A tryptophan on a helix, with a histidine and a strand-borne phenylalanine nearby, marks the site considered here on a YCII-related domain-containing protein from Pseudomonadota. The binder is a nanobody. Every structure and outcome below is computed, and none is measured.

Target sequence: MLYAVLFTDNLQSASARGRLMPEHLAFLHAHREHIQAAGPLLETSNEQSAGGLWLVEADSADRVLQLVHDDPFWPSGLRESFRILQWRQVFVRDSNGSIA

Starting nanobody: QVQLVESGGGLVQAGDSLRLSCAASGRTFSLLYMGWFRQAPGKERERVASIYSRSGRIDYADSVKGRFTISRDNAKRTLYLQMNTLKPEDTAVYYCAAYDRSHKNYWGQGTQVTVSS

The two are predicted to dock like this:
């Protein structure tokens, strides 16, 4: 199943992000069989931080929760909150025009 | 909407055991997750053990596998952490944590565990 995780970050977390980035990237890489994509979200008007987004392939939402909790960004308090949402893709562009 | 209160911390010697308790109150029927985190002096807070409501899955940090056991008494609305064969490296403030269906995250105030050699 495919999940989207929407993160909201604490505004006072800028220094923690720099300090934890190497461990965070190592965590993402170690779980690349599940974490299909990850990255920060930015406001389009001023490029201010607007949290983060993950796309996760997992067999349950509990597995996604485990991944969130194991990311150094979570126990450090860098993330204020998160939402785990199942993403049912209606349209996916590919070379054959197939719908996934 | 959920309050978490830890207890059972203290000063012990290496090799000893302790059991931590986390009493949950409020709208606890909506919880999807309960678990334990710890923060040693000068370190980031880290996950110790987790219970997930839907699957019943239990996970441990590698550093505590085989020594710590997480459990839950739903009738008493209490989460436990049985800590056996304690080491000085286990010295930390231990926090109870929860997550609910409304995407709210809850933390307790923490209980100190100090393990002397």
């Amino acid at each position: 199943m495919l999940y989207a995780v929407l993160f909201t970050d604490n505004l006072q977390s800028a220094s923690a992000r720099g300090r934890l980035m190497p461990e965070h990237l190592a965590f993402l890489h170690a779980h690349r069989e599940h974490i299909q994509a990850a990255g920060p979200l930015l406001e389009t008007s001023n490029e201010q931080s607007a949290g983060g987004l993950w796309l996760v392939e997992a067999d349950s939402a509990d597995r996604v929760l485990q991944l969130v909790h194991d990311d150094p960004f979570w126990p450090s308090g860098l993330r204020e909150s998160f939402r785990i949402l199942q993403w049912r893709q209606v349209f996916v562009r590919d070379s054959n025009g197939s719908i996934a | 909407q959920v309050q978490l209160v830890e207890s059972g911390g203290g000063l012990v010697q290496a090799g000893d055991s302790l059991r931590l308790s986390c009493a949950a109150s409020g709208r606890t029927f909506s919880l999807l997750y309960m678990g334990w985190f710890r923060q040693a002096p000068g370190k980031e807070r880290e996950r110790v053990a987790s219970i997930y409501s839907r699957s019943g899955r239990i996970d441990y940090a590698d550093s505590v596998k085989g020594r710590f056991t997480i459990s839950r008494d739903n009738a008493k609305r209490t989460l436990y952490l049985q800590m056996n064969t304690l080491k000085p490296e286990d010295t930390a403030v231990y926090y109870c944590a929860a997550y609910d269906r409304s995407h709210k995250n809850y933390w307790g105030q923490g209980t100190q565990v100090t393990v002397s050699s």

Numbering runs sequentially along each chain and follows no antibody scheme. Each step changes the parent, meaning the best nanobody so far.

Q: In which direction does L32->F/Y52->H shift affinity for the target?

A: Downward; predicted affinity drops, and the parent stays. Binder Y52, in CDR2, lies against target D62, L65 and Q66, while L32 in CDR1 has no lasting contact. The variant cannot be placed reliably on the target, so its contacts offer no explanation, and neither change can be blamed alone.

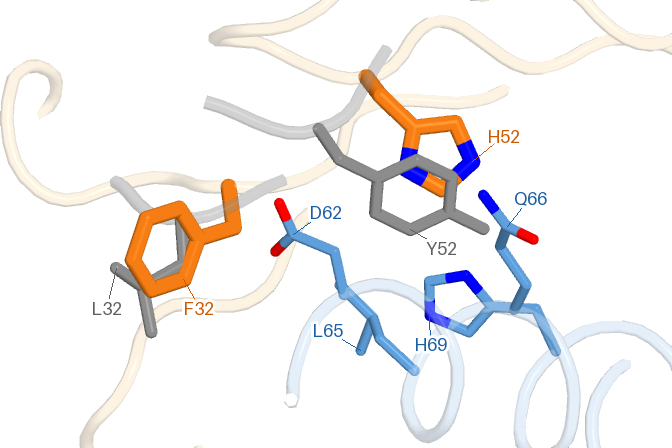
L32->F/Y52->H is shown with target D62, L65, Q66 and H69, with old side chains gray, new ones orange and target residues blue. These views use one predicted model apiece and draw its polar contacts as dashes; the description keeps to bonds found in a majority of the models.

Q: How would S102->D alter the interaction?

A: It is predicted to strengthen it, and the variant becomes the parent. Neither serine nor aspartate at this CDR3 position touches the target consistently, so direct contacts do not explain the gain.

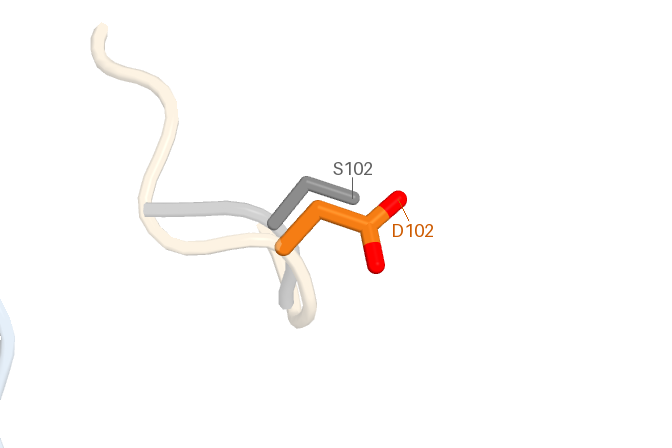
S102->D is shown with no target residue near enough to draw.

Q: True or false: compared with the parent, Y99->E alters binding very little.

A: False; modelled binding improves, and the change is kept. In CDR3, the tyrosine rests against target L65 and F82. Glutamate keeps the F82 contact and adds a hydrogen bond to target H69, suggesting that an acceptor suits this spot. Binder Y52 also trades target D62 and Q66 for packing and hydrogen bonding with H69, which binder F37 leaves, and binder R45 gains a hydrogen bond to the backbone of target S76.

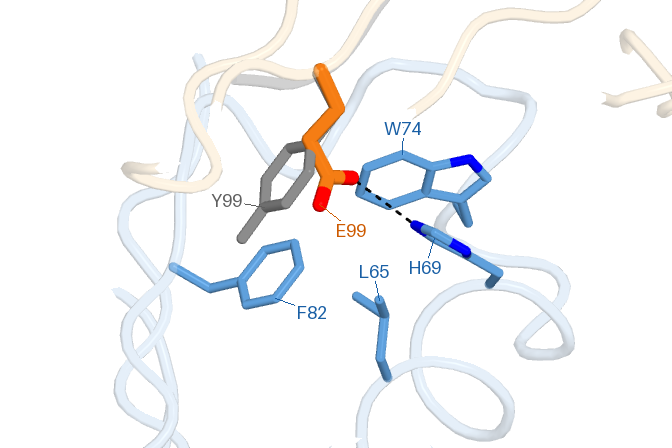
Y99->E is shown with target L65, H69, W74 and F82, the old binder overlaid on the new pose.

Q: Is N105->F worth synthesizing if the goal is tighter binding?

A: No, it is expected to bind far worse. The CDR3 asparagine touches target W74 and E80, hydrogen-bonds to the backbone of target R79 and E80, and pairs its own backbone with E80. Phenylalanine retains only the W74 contact, and binder H103 loses its backbone bond to target F82. A ring apparently cannot replace this polar attachment along the target's strand.

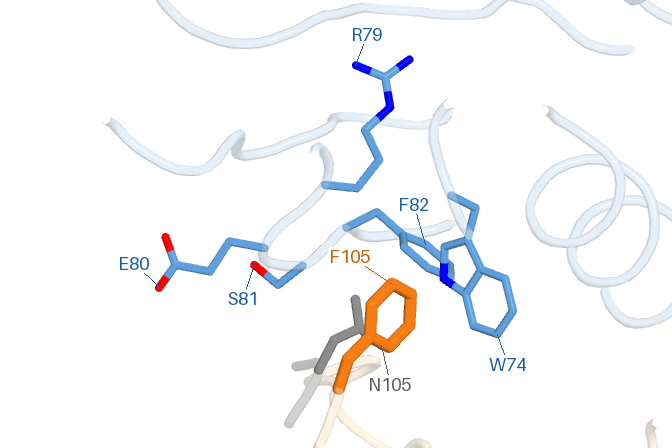
N105->F is shown with target W74, R79, E80, S81 and F82.

Q: Does Y52->F/R54->S sacrifice binding strength?

A: No, predicted strength improves, and both CDR2 changes carry forward. Phenylalanine still sits against target L65 and H69, without the tyrosine's hydrogen bond to H69. Binder position 54 makes no stable contact before or after. Elsewhere, binder R57 gains a hydrogen bond to target Q66, and binder A97 and W107 meet target W74. That packing may help, but the credit cannot be assigned to either change.

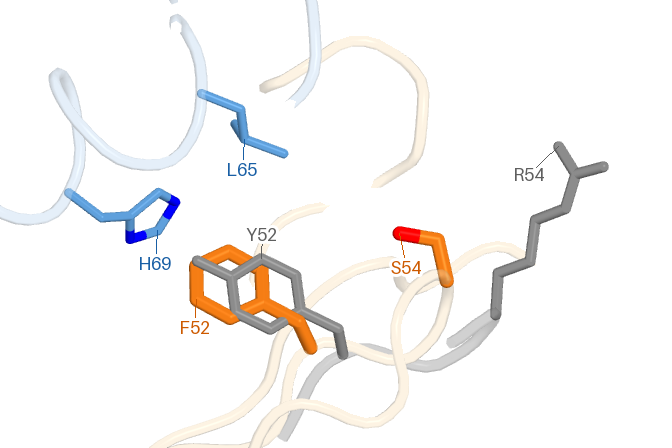
Y52->F/R54->S is shown with target L65 and H69.

Q: Which way does F29->S move affinity?

A: Sharply downward in the prediction, so the parent stays. Binder F29, in CDR1, has no persistent target contact, yet the serine variant has no dependable bound arrangement. The ring may support the loop's own fold, though the interface contacts cannot establish that.

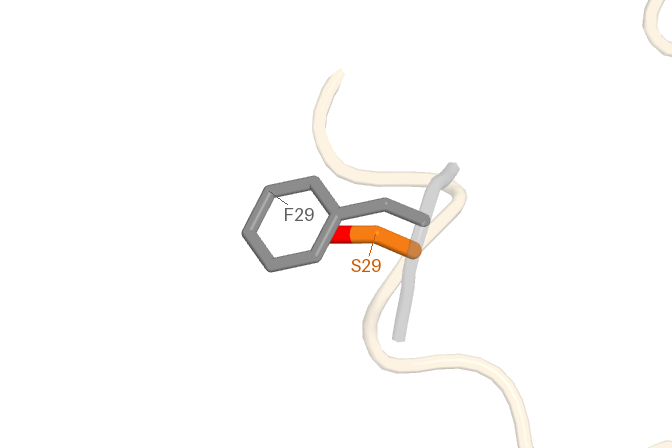
F29->S is shown with the variant overlaid on the earlier pose and no target residue within drawing range.

Q: What would D102->N do to the interaction?

A: Predicted binding stays about the same, and the parent is retained. Both side chains only graze target F82, so the negative charge seems to matter little in this parent.

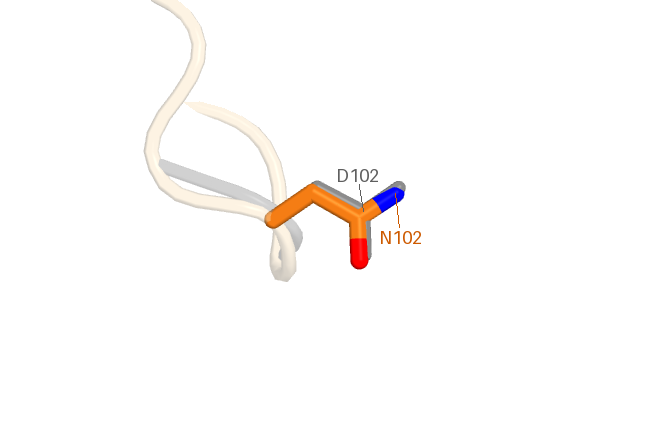
D102->N is shown without target residues, none being close enough.

Q: True or false: A97->R makes little difference to binding.

A: False; computed binding improves, and this is the new parent. Like alanine, the CDR3 arginine lies against target W74, but it also hydrogen-bonds to that residue's backbone. A long side chain with a donor tip can do both jobs, which may explain the gain. Binder H103 also reaches target L65. Lost along the way are binder R45's bond to the target P75 backbone, binder R47's salt bridge to target D70, and binder F52's contact with target L65.

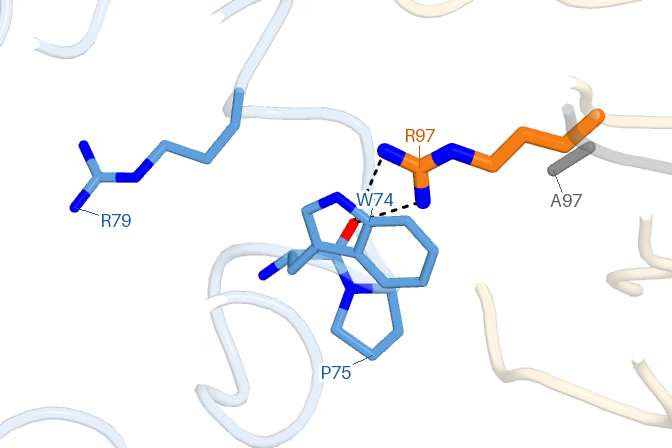
A97->R is shown with target W74, P75 and R79.

Q: For tighter binding, is Y33->F worth making?

A: Probably not; modelled binding looks unchanged, and tyrosine stays. Either ring at this CDR1 position nestles against target H69 and W74, so the hydroxyl appears dispensable.

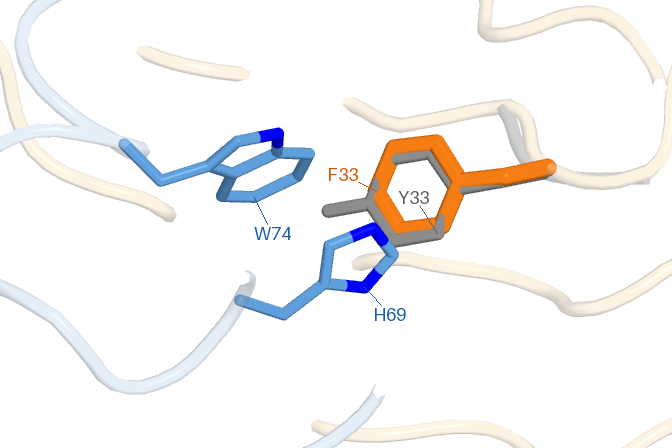
Y33->F is shown with target H69 and W74.

Q: Does Y33->H cost binding strength?

A: Yes, the predicted loss is large. Histidine gives up target H69 and W74 and merely brushes target L65. Binder F37 also loses target W74, and new contacts to it from binder E99 and N105 evidently do not compensate. The smaller, more polar ring seems a poor substitute for a six-membered one.

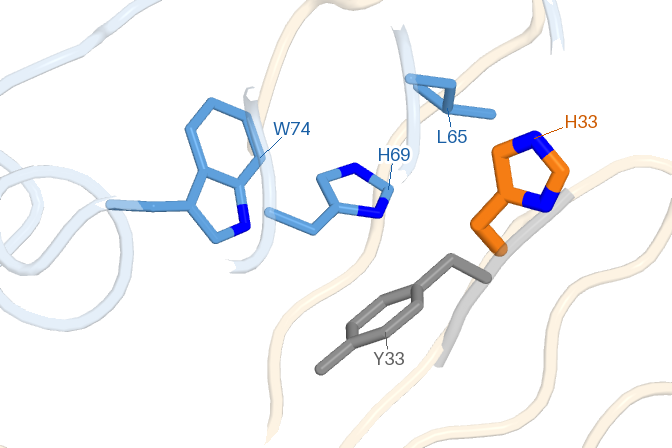
Y33->H is shown with target L65, H69 and W74.

Q: In which direction does D102->L shift affinity?

A: Neither; expected affinity is about the same, and the parent stays. Leucine, like aspartate, scarcely reaches target F82, so its hydrophobic surface probably finds little to bury against.

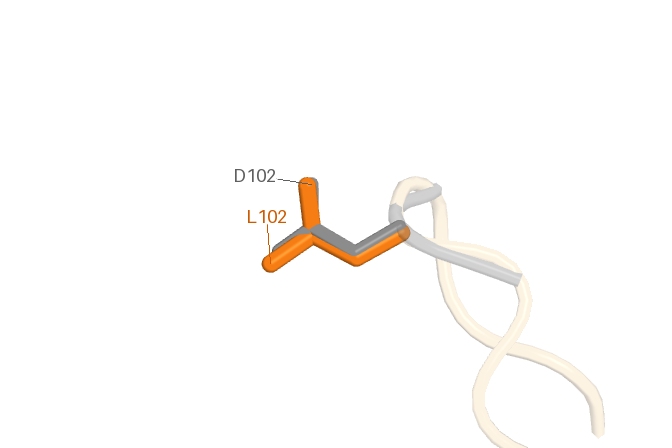
D102->L is shown with no target residue close enough to include.

Q: How would E99->D/H103->E affect the interaction?

A: It is predicted to weaken it greatly. Binder E99 hydrogen-bonds to both target H69 and W74 in this parent; the shorter aspartate keeps the H69 bond and the contact with target F82 but misses W74. Binder H103, in CDR3, touches target L65 and F82 and pairs backbones with F82, whereas glutamate lies against target I84 and L85.

The binder shifts, forming some new contacts but losing others, including its R97 bond to the backbone of target W74. Either change, or both, could be responsible.

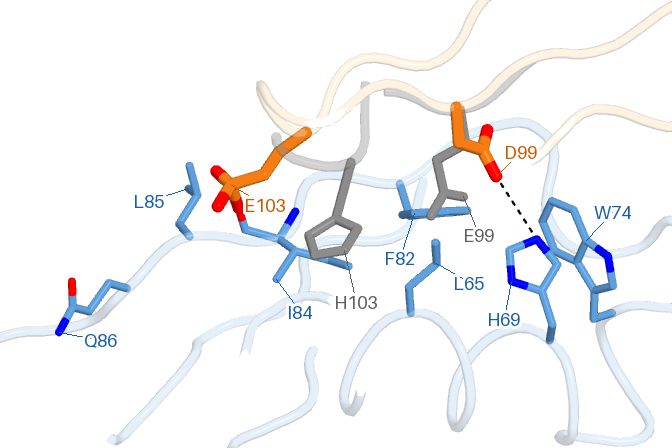
E99->D/H103->E is shown with target L65, H69, W74, F82, I84 and L85, the old binder overlaid on the new pose.

Q: True or false: R97->G/N105->F leaves binding much as it is.

A: False; predicted binding deteriorates. Glycine gives up the arginine's packing and hydrogen bond with target W74. Binder F105 touches that tryptophan and keeps the backbone pairing with target E80. N105->F alone is unfavorable in an earlier parent, but the two effects cannot be separated here.

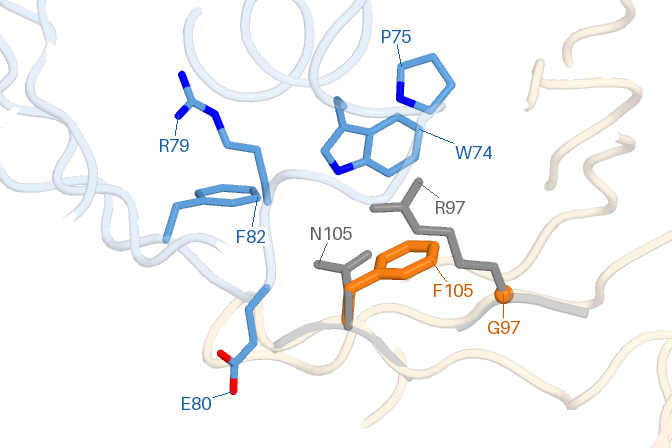
R97->G/N105->F is shown with target W74, P75, R79, E80 and F82.

Q: Is H103->F worth synthesizing for a tighter binder?

A: No, its computed binding is far worse. Phenylalanine settles against target A61, L65 and I84, abandoning the packing and backbone bond with target F82. The binder moves, and its Y33, F37 and E44 lose target W74, P75 and L20, respectively. The new hydrophobic contacts may come at the price of the whole interface's alignment.

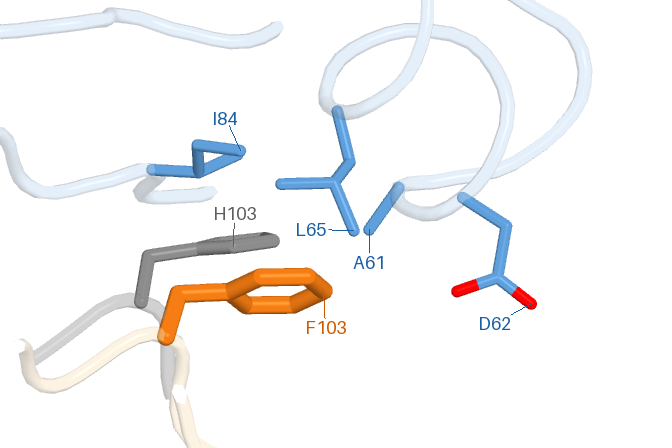
H103->F is shown with target A61, D62, L65 and I84, the old binder overlaid on the new pose.

Q: Does R97->D give up binding strength?

A: Yes, predicted strength falls. Aspartate hydrogen-bonds to target W74 but lacks the arginine's packing and its bond to the backbone. Binder Y33 also loses target W74, and binder H103 loses target L65. The contacts lost with A97->R return, which suggests they are worth less than those that accompany arginine.

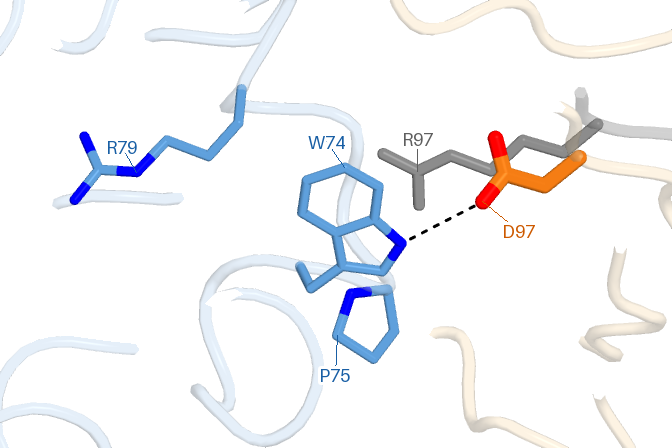
R97->D is shown with target W74, P75 and R79.

Q: Which way does E99->M shift affinity?

A: Downward, by a large predicted margin. Methionine touches target H69, W74 and F82 but makes neither of the glutamate's hydrogen bonds. The binder is displaced, its Y33 leaving target W74 and its H103 leaving target L65. Filling the space is apparently not enough without acceptors for the target's ring NH groups.

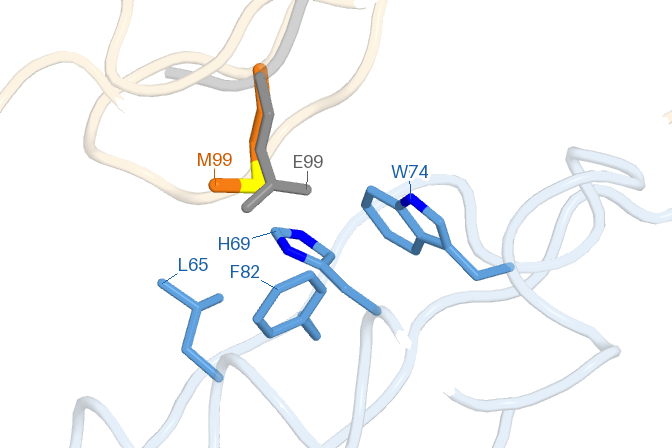
E99->M is shown with target L65, H69, W74 and F82.

Q: How would D102->S alter the interaction?

A: Hardly at all in the model, so aspartate stays. Both residues only skim target F82. This reverses the earlier favorable S102->D at no clear cost, so that benefit may depend on the surrounding sequence; the contacts do not explain it.

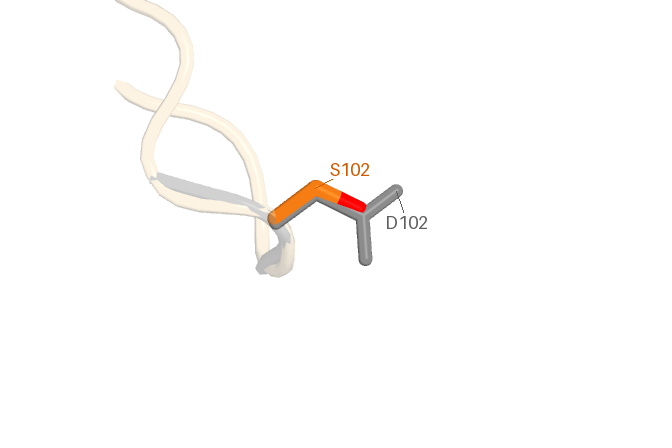
D102->S is shown with no target residue near enough to appear.

Q: True or false: Y33->P has little effect on binding.

A: False; predicted binding deteriorates severely, and no reliable complex emerges. Proline removes the aromatic ring that meets target H69 and W74, and it may also distort the binder's backbone.

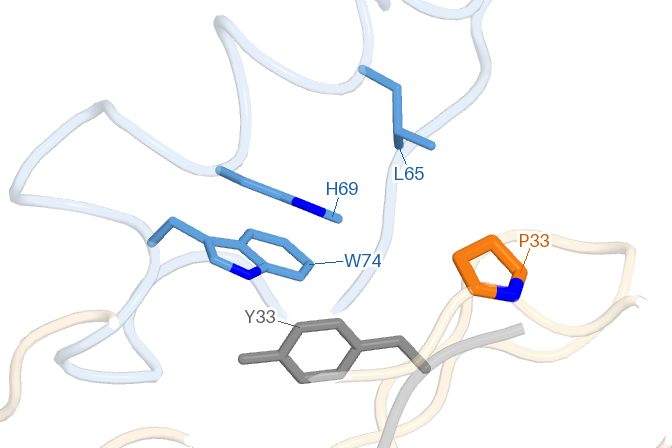
Y33->P is shown with target L65, H69 and W74.

The best design overall carries Y52->F/R54->S/A97->R/Y99->E/S102->D. It is predicted to bind far better than the starting nanobody, with a confidently modelled interface.

Final sequence: QVQLVESGGGLVQAGDSLRLSCAASGRTFSLLYMGWFRQAPGKERERVASIFSSSGRIDYADSVKGRFTISRDNAKRTLYLQMNTLKPEDTAVYYCRAEDRDHKNYWGQGTQVTVSS

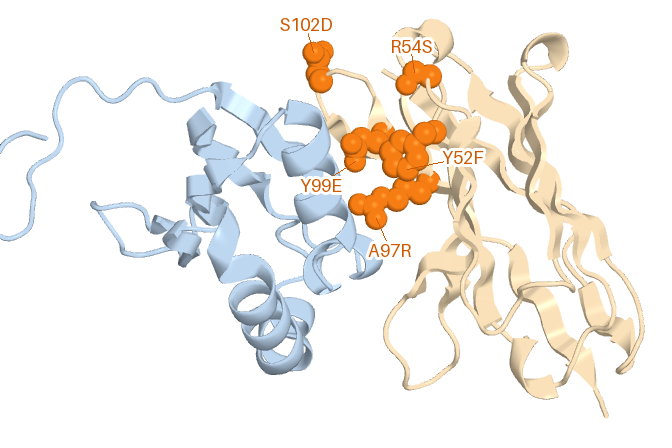
The final complex is shown with the target pale blue, the binder pale orange and side chains that differ from the start as orange spheres.

The predictions favor a binder that surrounds target H69, W74 and F82 with both packing and hydrogen bonds. On the binder, that means tyrosine or phenylalanine at 33, arginine at 97 to reach the backbone of target W74, and glutamate at 99 to bond with target H69 and W74. Binder H103 and N105 pair with the target's strand backbone at F82 and E80. Around this core, binder F52 meets target H69, framework F37 covers target W74 and P75, and framework E44 forms a salt bridge with target R19. Binder position 102 tolerates varied side chains in the later parents.

The predictions disfavor histidine or proline at binder position 33, aspartate at 97, and serine in place of F29, even though that ring has no steady contact with the target. They also argue against trading polar residues for hydrophobic ones, as with methionine at 99 or phenylalanine at 103 or 105, where the new side chain still touches the target but hydrogen bonds can be lost.